# Fitting a minibinder to a DUF1987 protein

A threonine sits where a loop runs into a helix on the target, a DUF1987 domain-containing protein from Catalinimonas. Its side chain offers both a hydroxyl for hydrogen bonding and a methyl for packing. A 93-residue helical minibinder is modelled against this surface. All structures and outcomes here are computed, and none has been checked by experiment.

Target sequence: MESLQLEATDKSPEVKLNSEDGKILIHGISDLEDALAFYFPIIQWIDTYINHPATHTEVVFEFKYYNTASAKSIYEILKRLAEIHKSGNSIKLRWFYAQGDEHLLSEIENFSDISHLPIQAIEK

Starting binder: NLTKKEKLEIIKRKGLNVIVKALKKNKKLTEEDKEELLEIFMNLPGSQDDKEMRKILEKLDKLVEKFEKEGKLDKEYVEKIKEIIKEVYEVIQ

Structure prediction before any mutation:
């Protein structure tokens, strides 16, 4: 399947989706009023990808900020990626967060719990 | 001096933390119950329309009361979730 790349803006993150090497990156600011419209093609790409994932999937999340509308889309992405984990395929999600940001760490742990996808929270 | 949008973001974020904690602490909730509660609540973060938010809050309130009557959700978490509902109502008037 074809890769998908979106450049970051002041309100939307950089996105890099590559099926051949199994690398998924979402990085930047997600302060979108219509988060659903932005994330819809990303979620569709992931829906196709998880049917035939790469041998190892590596996911990197790093957000300076995300609003609650984005949180819904992030959850939908994690739920789908969790299907890779449930099927016994190799996946690792690393979520980078700012040093001392206990609120974001707590939210990462919440996302891991409700999606049933293990997430490695990495302080930077 | 927070805007309406900023107040709602704070409340919705607080609400997500409350909901997740409720799901973890209340073992009598079935997986189907948890999915139903999450599904209703996750529509609140995605909403920008006061009328739509009111509909979501009504569904959430009814579901929480149902789980309390069924003995599936401890009173502590019922009260916490209802406080989130009240806080949203106070902003969207």
């Amino acid at each position: 399947m074809e890769s998908l790349q979106l450049e970051a803006t002041d309100k939307s993150p950089e996105v890099k989706l590559n099926s051949e090497d199994g690398k998924i990156l979402i990085h930047g600011i997600s302060d979108l009023e219509d988060a659903l419209a932005f994330y819809f093609p990303i979620i569709q790409w992931i829906d196709t990808y998880i049917n035939h994932p790469a041998t190892h999937t590596e996911v990197v999340f790093e957000f300076k900020y995300y609003n609650t509308a984005s949180a819904k889309s992030i959850y939908e992405i994690l739920k789908r990626l969790a299907e890779i984990h449930k099927s016994g395929n190799s996946i690792k999600l690393r979520w980078f967060y700012a040093q001392g940001d206990e609120h974001l760490l707590s939210e990462i742990e919440n996302f891991s719990d409700i999606s049933h996808l293990p997430i490695q929270a990495i302080e930077k | 001096n927070l805007t309406k949008k900023e107040k709602l973001e704070i409340i919705k974020r607080k609400g997500l933390n409350v909901i997740v904690k409720a799901l973890k602490k209340n073992k009598k909730l079935t997986e189907e119950d948890k999915e139903e509660l999450l599904e209703i609540f996750m529509n609140l973060p995605g909403s920008q329309d006061d009328k739509e938010m009111r509909k979501i809050l009504e569904k959430l309130d009814k579901l929480v009361e149902k789980f309390e009557k069924e003995g599936k959700l401890d009173k502590e978490y019922v009260e916490k979730i209802k406080e989130i509902i009240k806080e949203v109502y106070e902003v969207i008037q």

The binder's first helix runs past that threonine, Thr68, and the target's Glu107, Asn110 and Asp113. Its second helix meets the target's Lys72, Tyr75 and Ile114. Each round edits the current lead, meaning the best binder so far.

## Round 1: K12L + R13K + G46P

Binder Lys12 rests on target Thr68, Arg13 engages target Tyr66 and Glu107, and Gly46 has no lasting contact. How does this variant compare with the starting design?

Predicted binding is roughly level, so the starting design stays. Leu12 still packs on Thr68, Lys13 keeps the hydrogen bond to Tyr66's backbone but loses the Glu107 salt bridge, and Pro46 meets target Leu36. That bridge may be dispensable, or its loss offset.

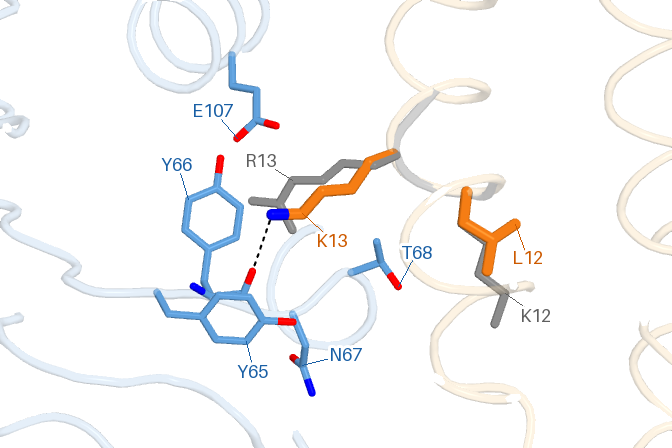
R13K and K12L near target Tyr66, Thr68 and Glu107, with old side chains gray, new ones orange and target residues blue. Here and below, any dashes link polar atoms that lie close in one sampled model; the description keeps to bonds found in a majority of the models.

## Round 2: N17Q + K24N + E31A

Binder Asn17 hydrogen-bonds to target Asn110, Lys24 forms a salt bridge with target Asp113, and Glu31 grazes target His116. Is the variant worse at binding?

Yes, it is predicted to be worse, and is dropped. Gln17 only brushes Asn110 and its neighbours, Asn24 hardly reaches Asp113, and Ala31 makes no contact. Losing lysine's charge and reach is a plausible cause, though the edits cannot be separated.

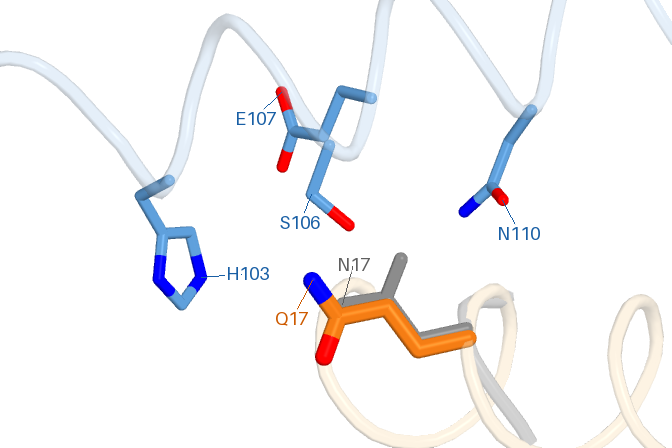
N17Q beside target His103, Ser106, Glu107 and Asn110.

## Round 3: L23Q + L38V

Binder Leu23 has no stable partner, while Leu38 lies against target Ile114. What do these edits do to binding?

They enhance predicted binding, and the variant becomes the current lead. Val38 packs on both Tyr75 and Ile114 of the target, while Gln23 skims Ile114. Binder Glu39 gains a salt bridge to target Lys79, although binder Val20 leaves Ile114. The smaller valine may let the second helix settle more favorably, but neither edit is tested alone.

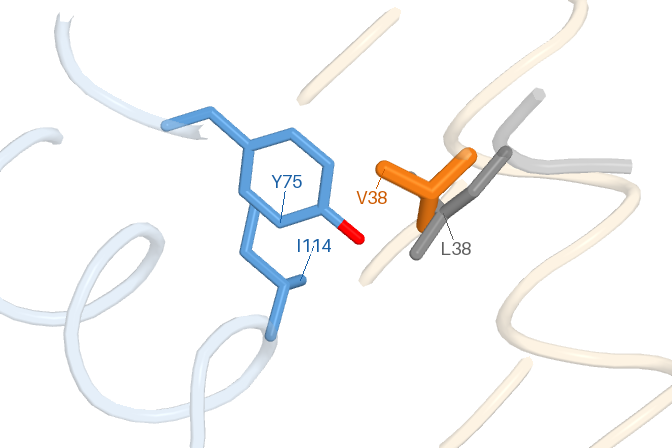
L38V beside target Tyr75 and Ile114.

## Round 4: K12N + R13Y + Q48K

Binder Lys12 packs on and hydrogen-bonds to target Thr68. Arg13 reaches target Tyr66, Thr68 and Glu107, and Gln48 brushes target Glu33. How does the variant stack up?

It falls far behind the current lead in the prediction and is discarded. No reliable binding arrangement emerges, so new contacts cannot be read. Short, polar asparagine may cover Thr68 poorly, or a bulky tyrosine may crowd the target's loop.

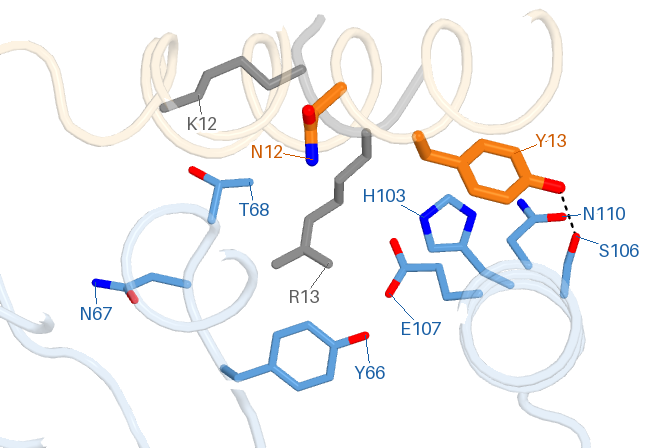
R13Y and K12N near target Tyr66, Thr68 and Glu107.

## Round 5: E9V + V20M + M42Q

Binder Glu9 packs on target Asn67 and Thr68, hydrogen-bonding to the latter. Val20 touches target Asn110, and Met42 lies across target Lys72 and Tyr75. Does this variant bind less well?

Yes, modelled binding is far worse, and the current lead stays. The binder's placement is too uncertain to show contacts. Glutamine may be too polar for the patch that methionine covers, but losing Glu9's polar tip or enlarging residue 20 could also contribute.

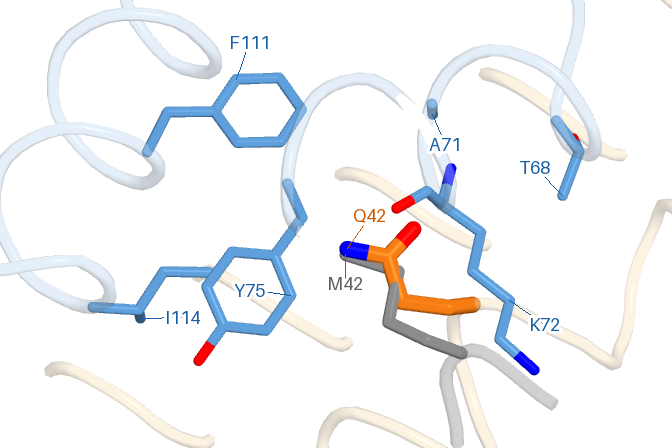
M42Q among target Ala71, Lys72, Tyr75, Phe111 and Ile114.

## Round 6: K14R + P45M + D61Y

None of the binder's Lys14, Pro45 and Asp61 holds a lasting target contact. What effect does replacing them have?

Predicted binding improves greatly, and all three edits enter the current lead. Met45 packs on target Thr68 and hydrogen-bonds to it through the backbone, while Arg14 and Tyr61 remain out of contact. Binder Glu39 gains a hydrogen bond to target Tyr75, Met42 reaches target Ile114, and Gln48 meets target Ala69.

Unlike proline, methionine has a backbone NH and a long, flexible nonpolar side chain. That makes P45M the likeliest contributor, though the other edits could act indirectly.

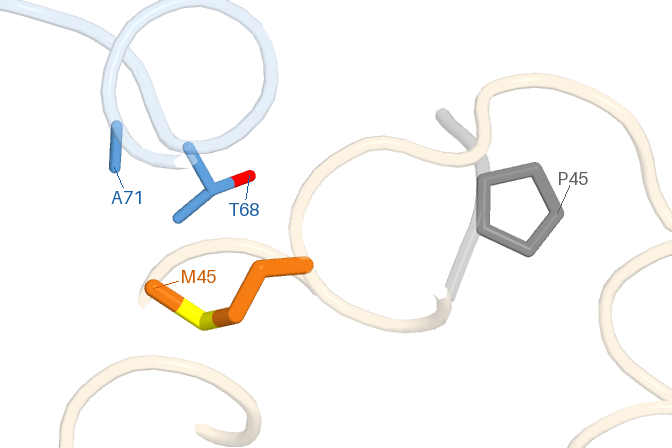
P45M beside target Thr68 and Ala71, with the old binder laid onto the new pose.

## Round 7: K12I + L16I

Binder Lys12 leans on target Thr68, and Leu16 lightly touches target Asn110 and Ile114. Where does this variant stand against the current lead?

It is far behind in computed binding and is set aside. Ile12 loses Thr68, and Ile16 only grazes Asn110. Binder Glu9 also loses its hydrogen bonds to Thr68. Leucine was tolerated at position 12, so shape seems a better explanation than charge: isoleucine branches close to the backbone and may fit poorly at either edited position.

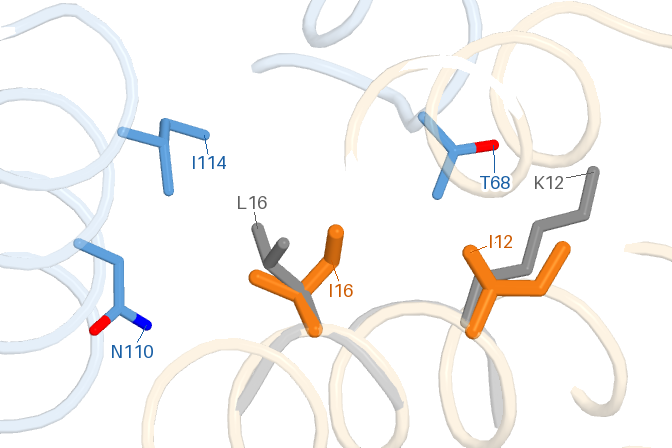
L16I and K12I near target Thr68, Asn110 and Ile114.

## Round 8: K25E + Y89K

Binder Lys25 and Tyr89 have no regular contact with the target. Is the variant a poorer binder?

No, it is predicted to be equivalent, and the current lead is kept. Neither new residue engages the target, which probably explains why even a charge reversal matters little.

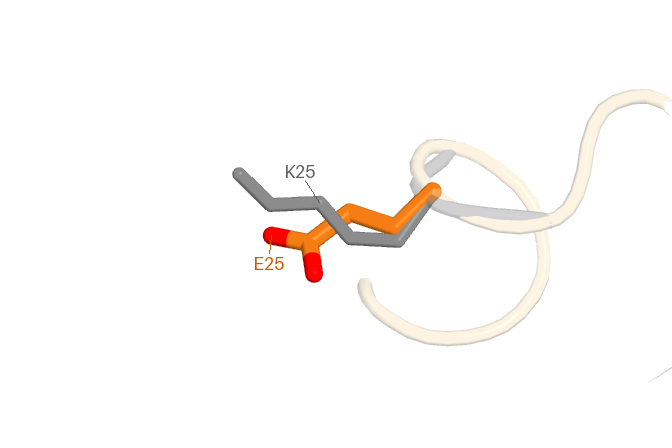
K25E, with no target residue close enough to be drawn.

## Round 9: N17T + I19V

Binder Asn17 hydrogen-bonds to target Asn110, while Ile19 is outside the interface. What happens to binding?

It is essentially unchanged in the model, so neither edit is kept. Thr17 preserves the hydrogen bond, and Val19 stays out of contact. A hydroxyl can apparently stand in for the amide.

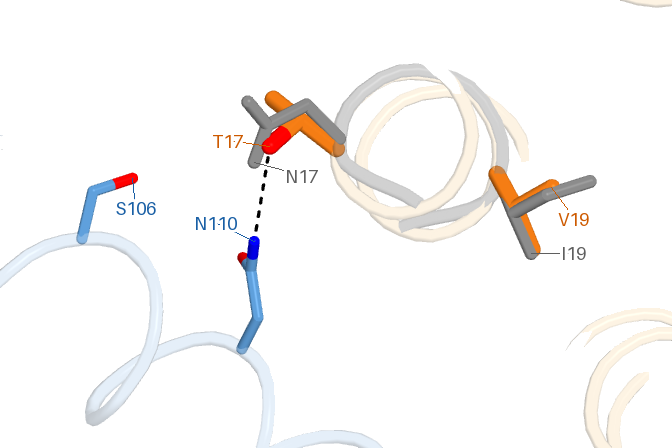
N17T and I19V, with target Ser106 and Asn110.

## Round 10: N43D + K51E

Binder Asn43 hydrogen-bonds to target Lys72, and Lys51 has no target partner. How does the variant measure up?

Its predicted binding is about level, and the current lead remains. Asp43 forms a salt bridge with Lys72, while Glu51 makes no contact. The charge pair may do little more than repay the cost of displacing water.

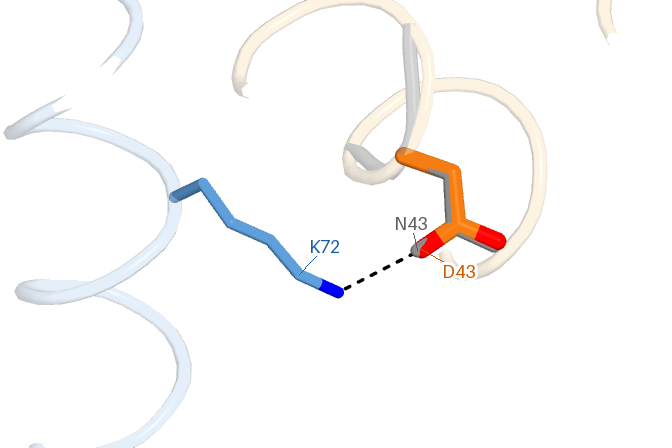
N43D beside target Lys72.

## Round 11: E9M + G46T

Binder Glu9 hydrogen-bonds to target Tyr65 and Thr68 and packs on Asn67 and Thr68. Gly46 skims target Thr68, Ala69 and Lys72. Is binding worse with these edits?

Yes, the prediction is worse, and they are left behind. Met9 retains only packing on Thr68. Thr46 packs on Ala69 and Lys72 and bonds to Ala69's backbone, but binder Glu39 loses its bond to target Tyr75 and Gln48 leaves Ala69. The added bulk at 46 may shift the second helix, or methionine may suit the polar loop poorly.

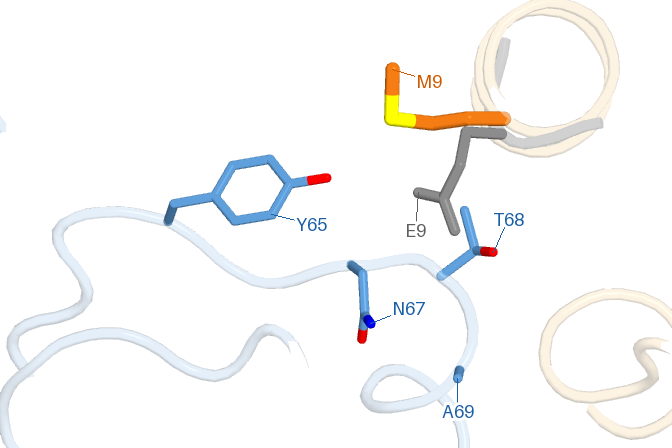
E9M near target Tyr65, Asn67, Thr68 and Ala69.

## Round 12: N17T + E39D + D50P

Binder Asn17 bonds to target Asn110, and Asp50 has no target contact. Glu39 engages target Tyr75 and Lys79 but sits near the like-charged target Glu76. How do the edits affect binding?

They leave predicted binding much as it was and are not adopted. Thr17 keeps its bond, and Pro50 makes no contact. The shorter Asp39 holds both partners without the close approach to Glu76, so either acid seems adequate.

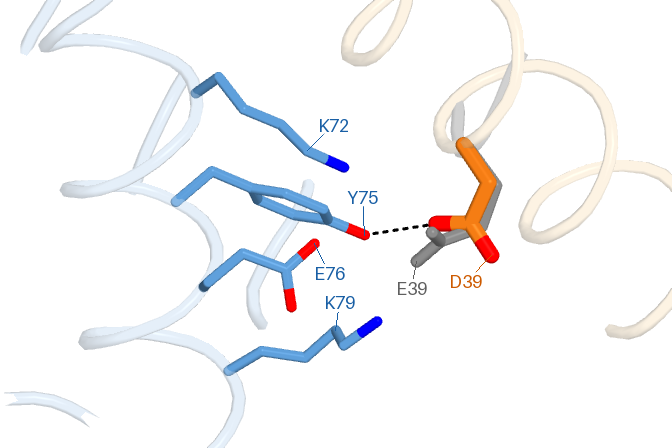
E39D among target Lys72, Tyr75, Glu76 and Lys79.

## Round 13: F41M + N43D

Binder Phe41 makes no sustained target contact, and Asn43 bonds to target Lys72. How does this pair fare?

It comes out roughly level in the prediction, leaving the current lead in place. Met41 stays off the target, and Asp43 again pairs with Lys72 without evident benefit. Binder Met42 loses target Ile114, suggesting that this particular contact is optional.

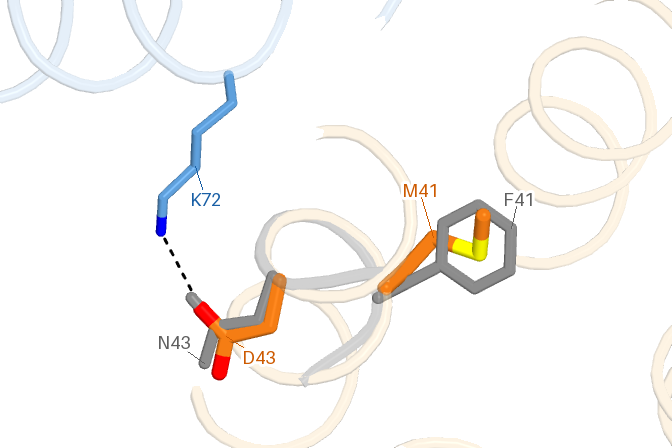
N43D and F41M, with target Lys72.

## Round 14: N17S + Q23I

Binder Asn17 is hydrogen-bonded to target Asn110, while Gln23 now has no consistent contact. Is the variant weaker?

No, its modelled binding is equivalent, and the current lead stands. Ser17 maintains the bond, and Ile23 just grazes target Ile114. This tolerance for a nonpolar residue at 23 hints that L38V mattered more in round 3.

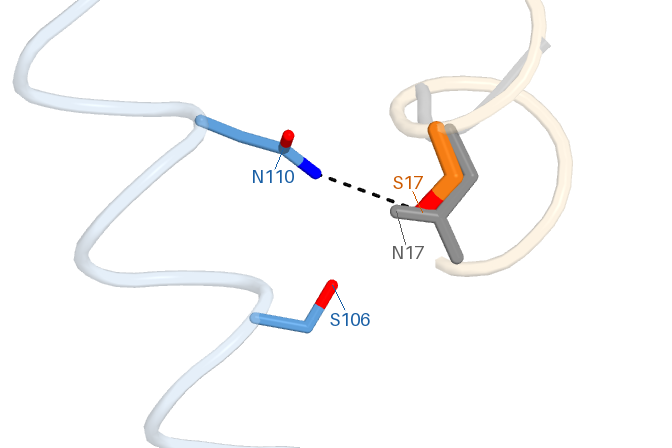
N17S beside target Ser106 and Asn110.

## Round 15: E9T + R13H

Binder Glu9 hydrogen-bonds to target Tyr65 and Thr68. Arg13 bonds to the backbone of target Tyr66 and forms a salt bridge with Glu107. What does exchanging them do?

Predicted binding hardly changes, so the current lead is retained. Thr9 simply packs on Thr68, His13 packs on and hydrogen-bonds to Glu107, and binder Leu16 settles against target Asn110. Glu9's hydrogen bonds thus appear replaceable, and their loss alone is unlikely to explain rounds 5, 7 and 11.

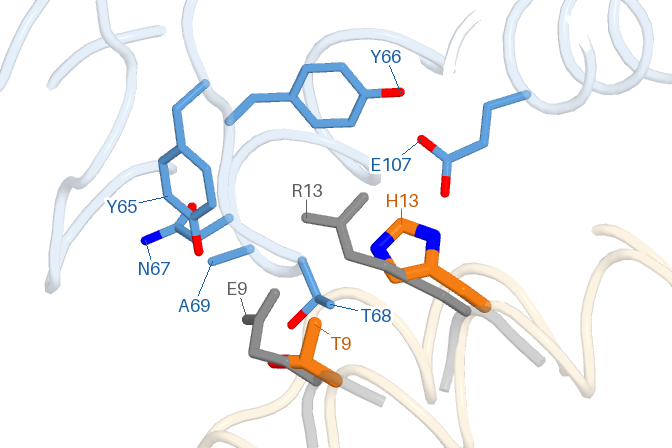
R13H and E9T near target Tyr65, Tyr66, Thr68 and Glu107.

## Round 16: I19V + E39D + N43D

Binder Ile19 is clear of the target, Glu39 engages target Tyr75 and Lys79, and Asn43 meets target Lys72. How does the combination compare?

Computed binding is about level, and the edits are not carried forward. Asp39 keeps both partners, Asp43 pairs with Lys72, and Val19 makes no contact. These conservative swaps seem merely to reproduce existing interactions.

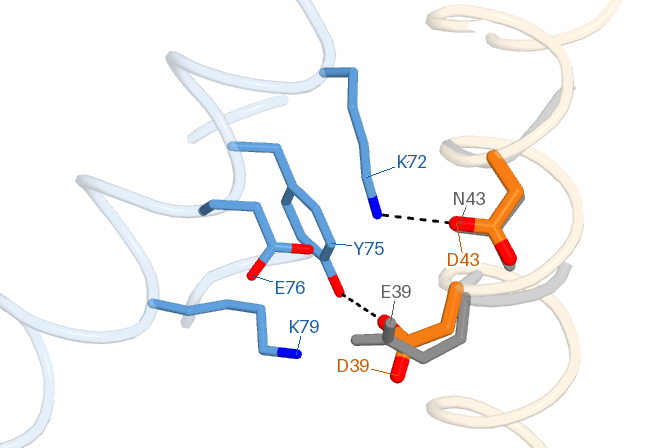
E39D and N43D facing target Lys72, Tyr75, Glu76 and Lys79.

## Round 17: N17D + Q48N

Binder Asn17 bonds to target Asn110, and Gln48, in a loop, rests on target Ala69. Does the variant bind worse?

No, it is predicted to be equivalent, and the current lead stays. Asp17 only brushes target Ser106 and Asn110, while Asn48 bonds to the backbone of target Glu33. The Asn110 bond looks dispensable, unless the new one compensates.

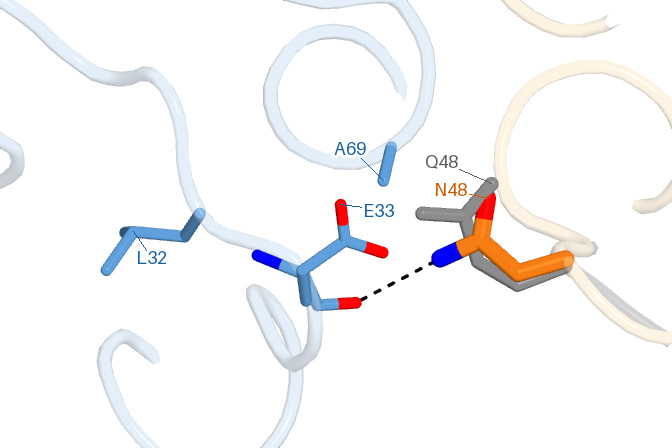
Q48N near target Leu32, Glu33 and Ala69.

## What this target wants from a binder

The best design comes from round 6 and carries K14R + L23Q + L38V + P45M + D61Y. Its interface is modelled with confidence, and its predicted binding is far better than the starting design's.

Final binder: NLTKKEKLEIIKRRGLNVIVKAQKKNKKLTEEDKEELVEIFMNLMGSQDDKEMRKILEKLYKLVEKFEKEGKLDKEYVEKIKEIIKEVYEVIQ

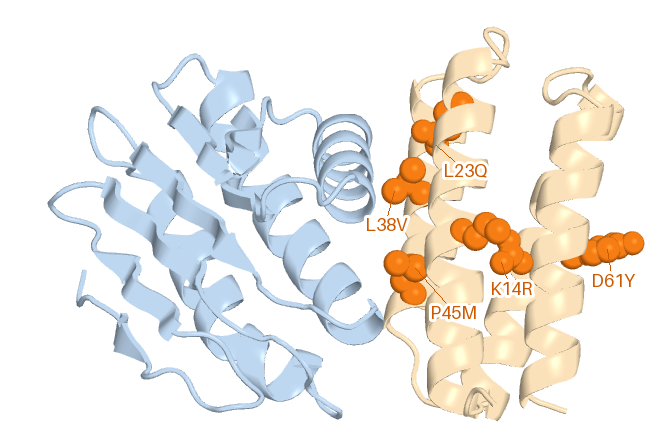
The final complex, with target pale blue, binder pale orange and side chains that differ from the start as orange spheres.

The predictions favor nonpolar packing along the binder's second helix: a compact valine at 38 against target Tyr75 and Ile114, methionine at 42 across Lys72 and Tyr75, and methionine at 45 on Thr68. On the first helix, they favor lysine or leucine at 12 to cover Thr68.

The polar positions allow more choice. Binder position 39 takes either acid for target Tyr75 and Lys79, and 43 takes asparagine or aspartate for Lys72. Position 17 accepts small polar residues near target Asn110. Glutamate or threonine serves at 9, and arginine, lysine or histidine at 13. Lysine at 24 is worth keeping opposite target Asp113.

The predictions suggest avoiding asparagine at 12, isoleucine at 12 or 16, tyrosine at 13 and glutamine at 42. Valine or methionine at 9, glutamine at 17, methionine at 20, asparagine at 24 and threonine at 46 also deserve caution. Each appears only alongside other edits, so these warnings remain inferences.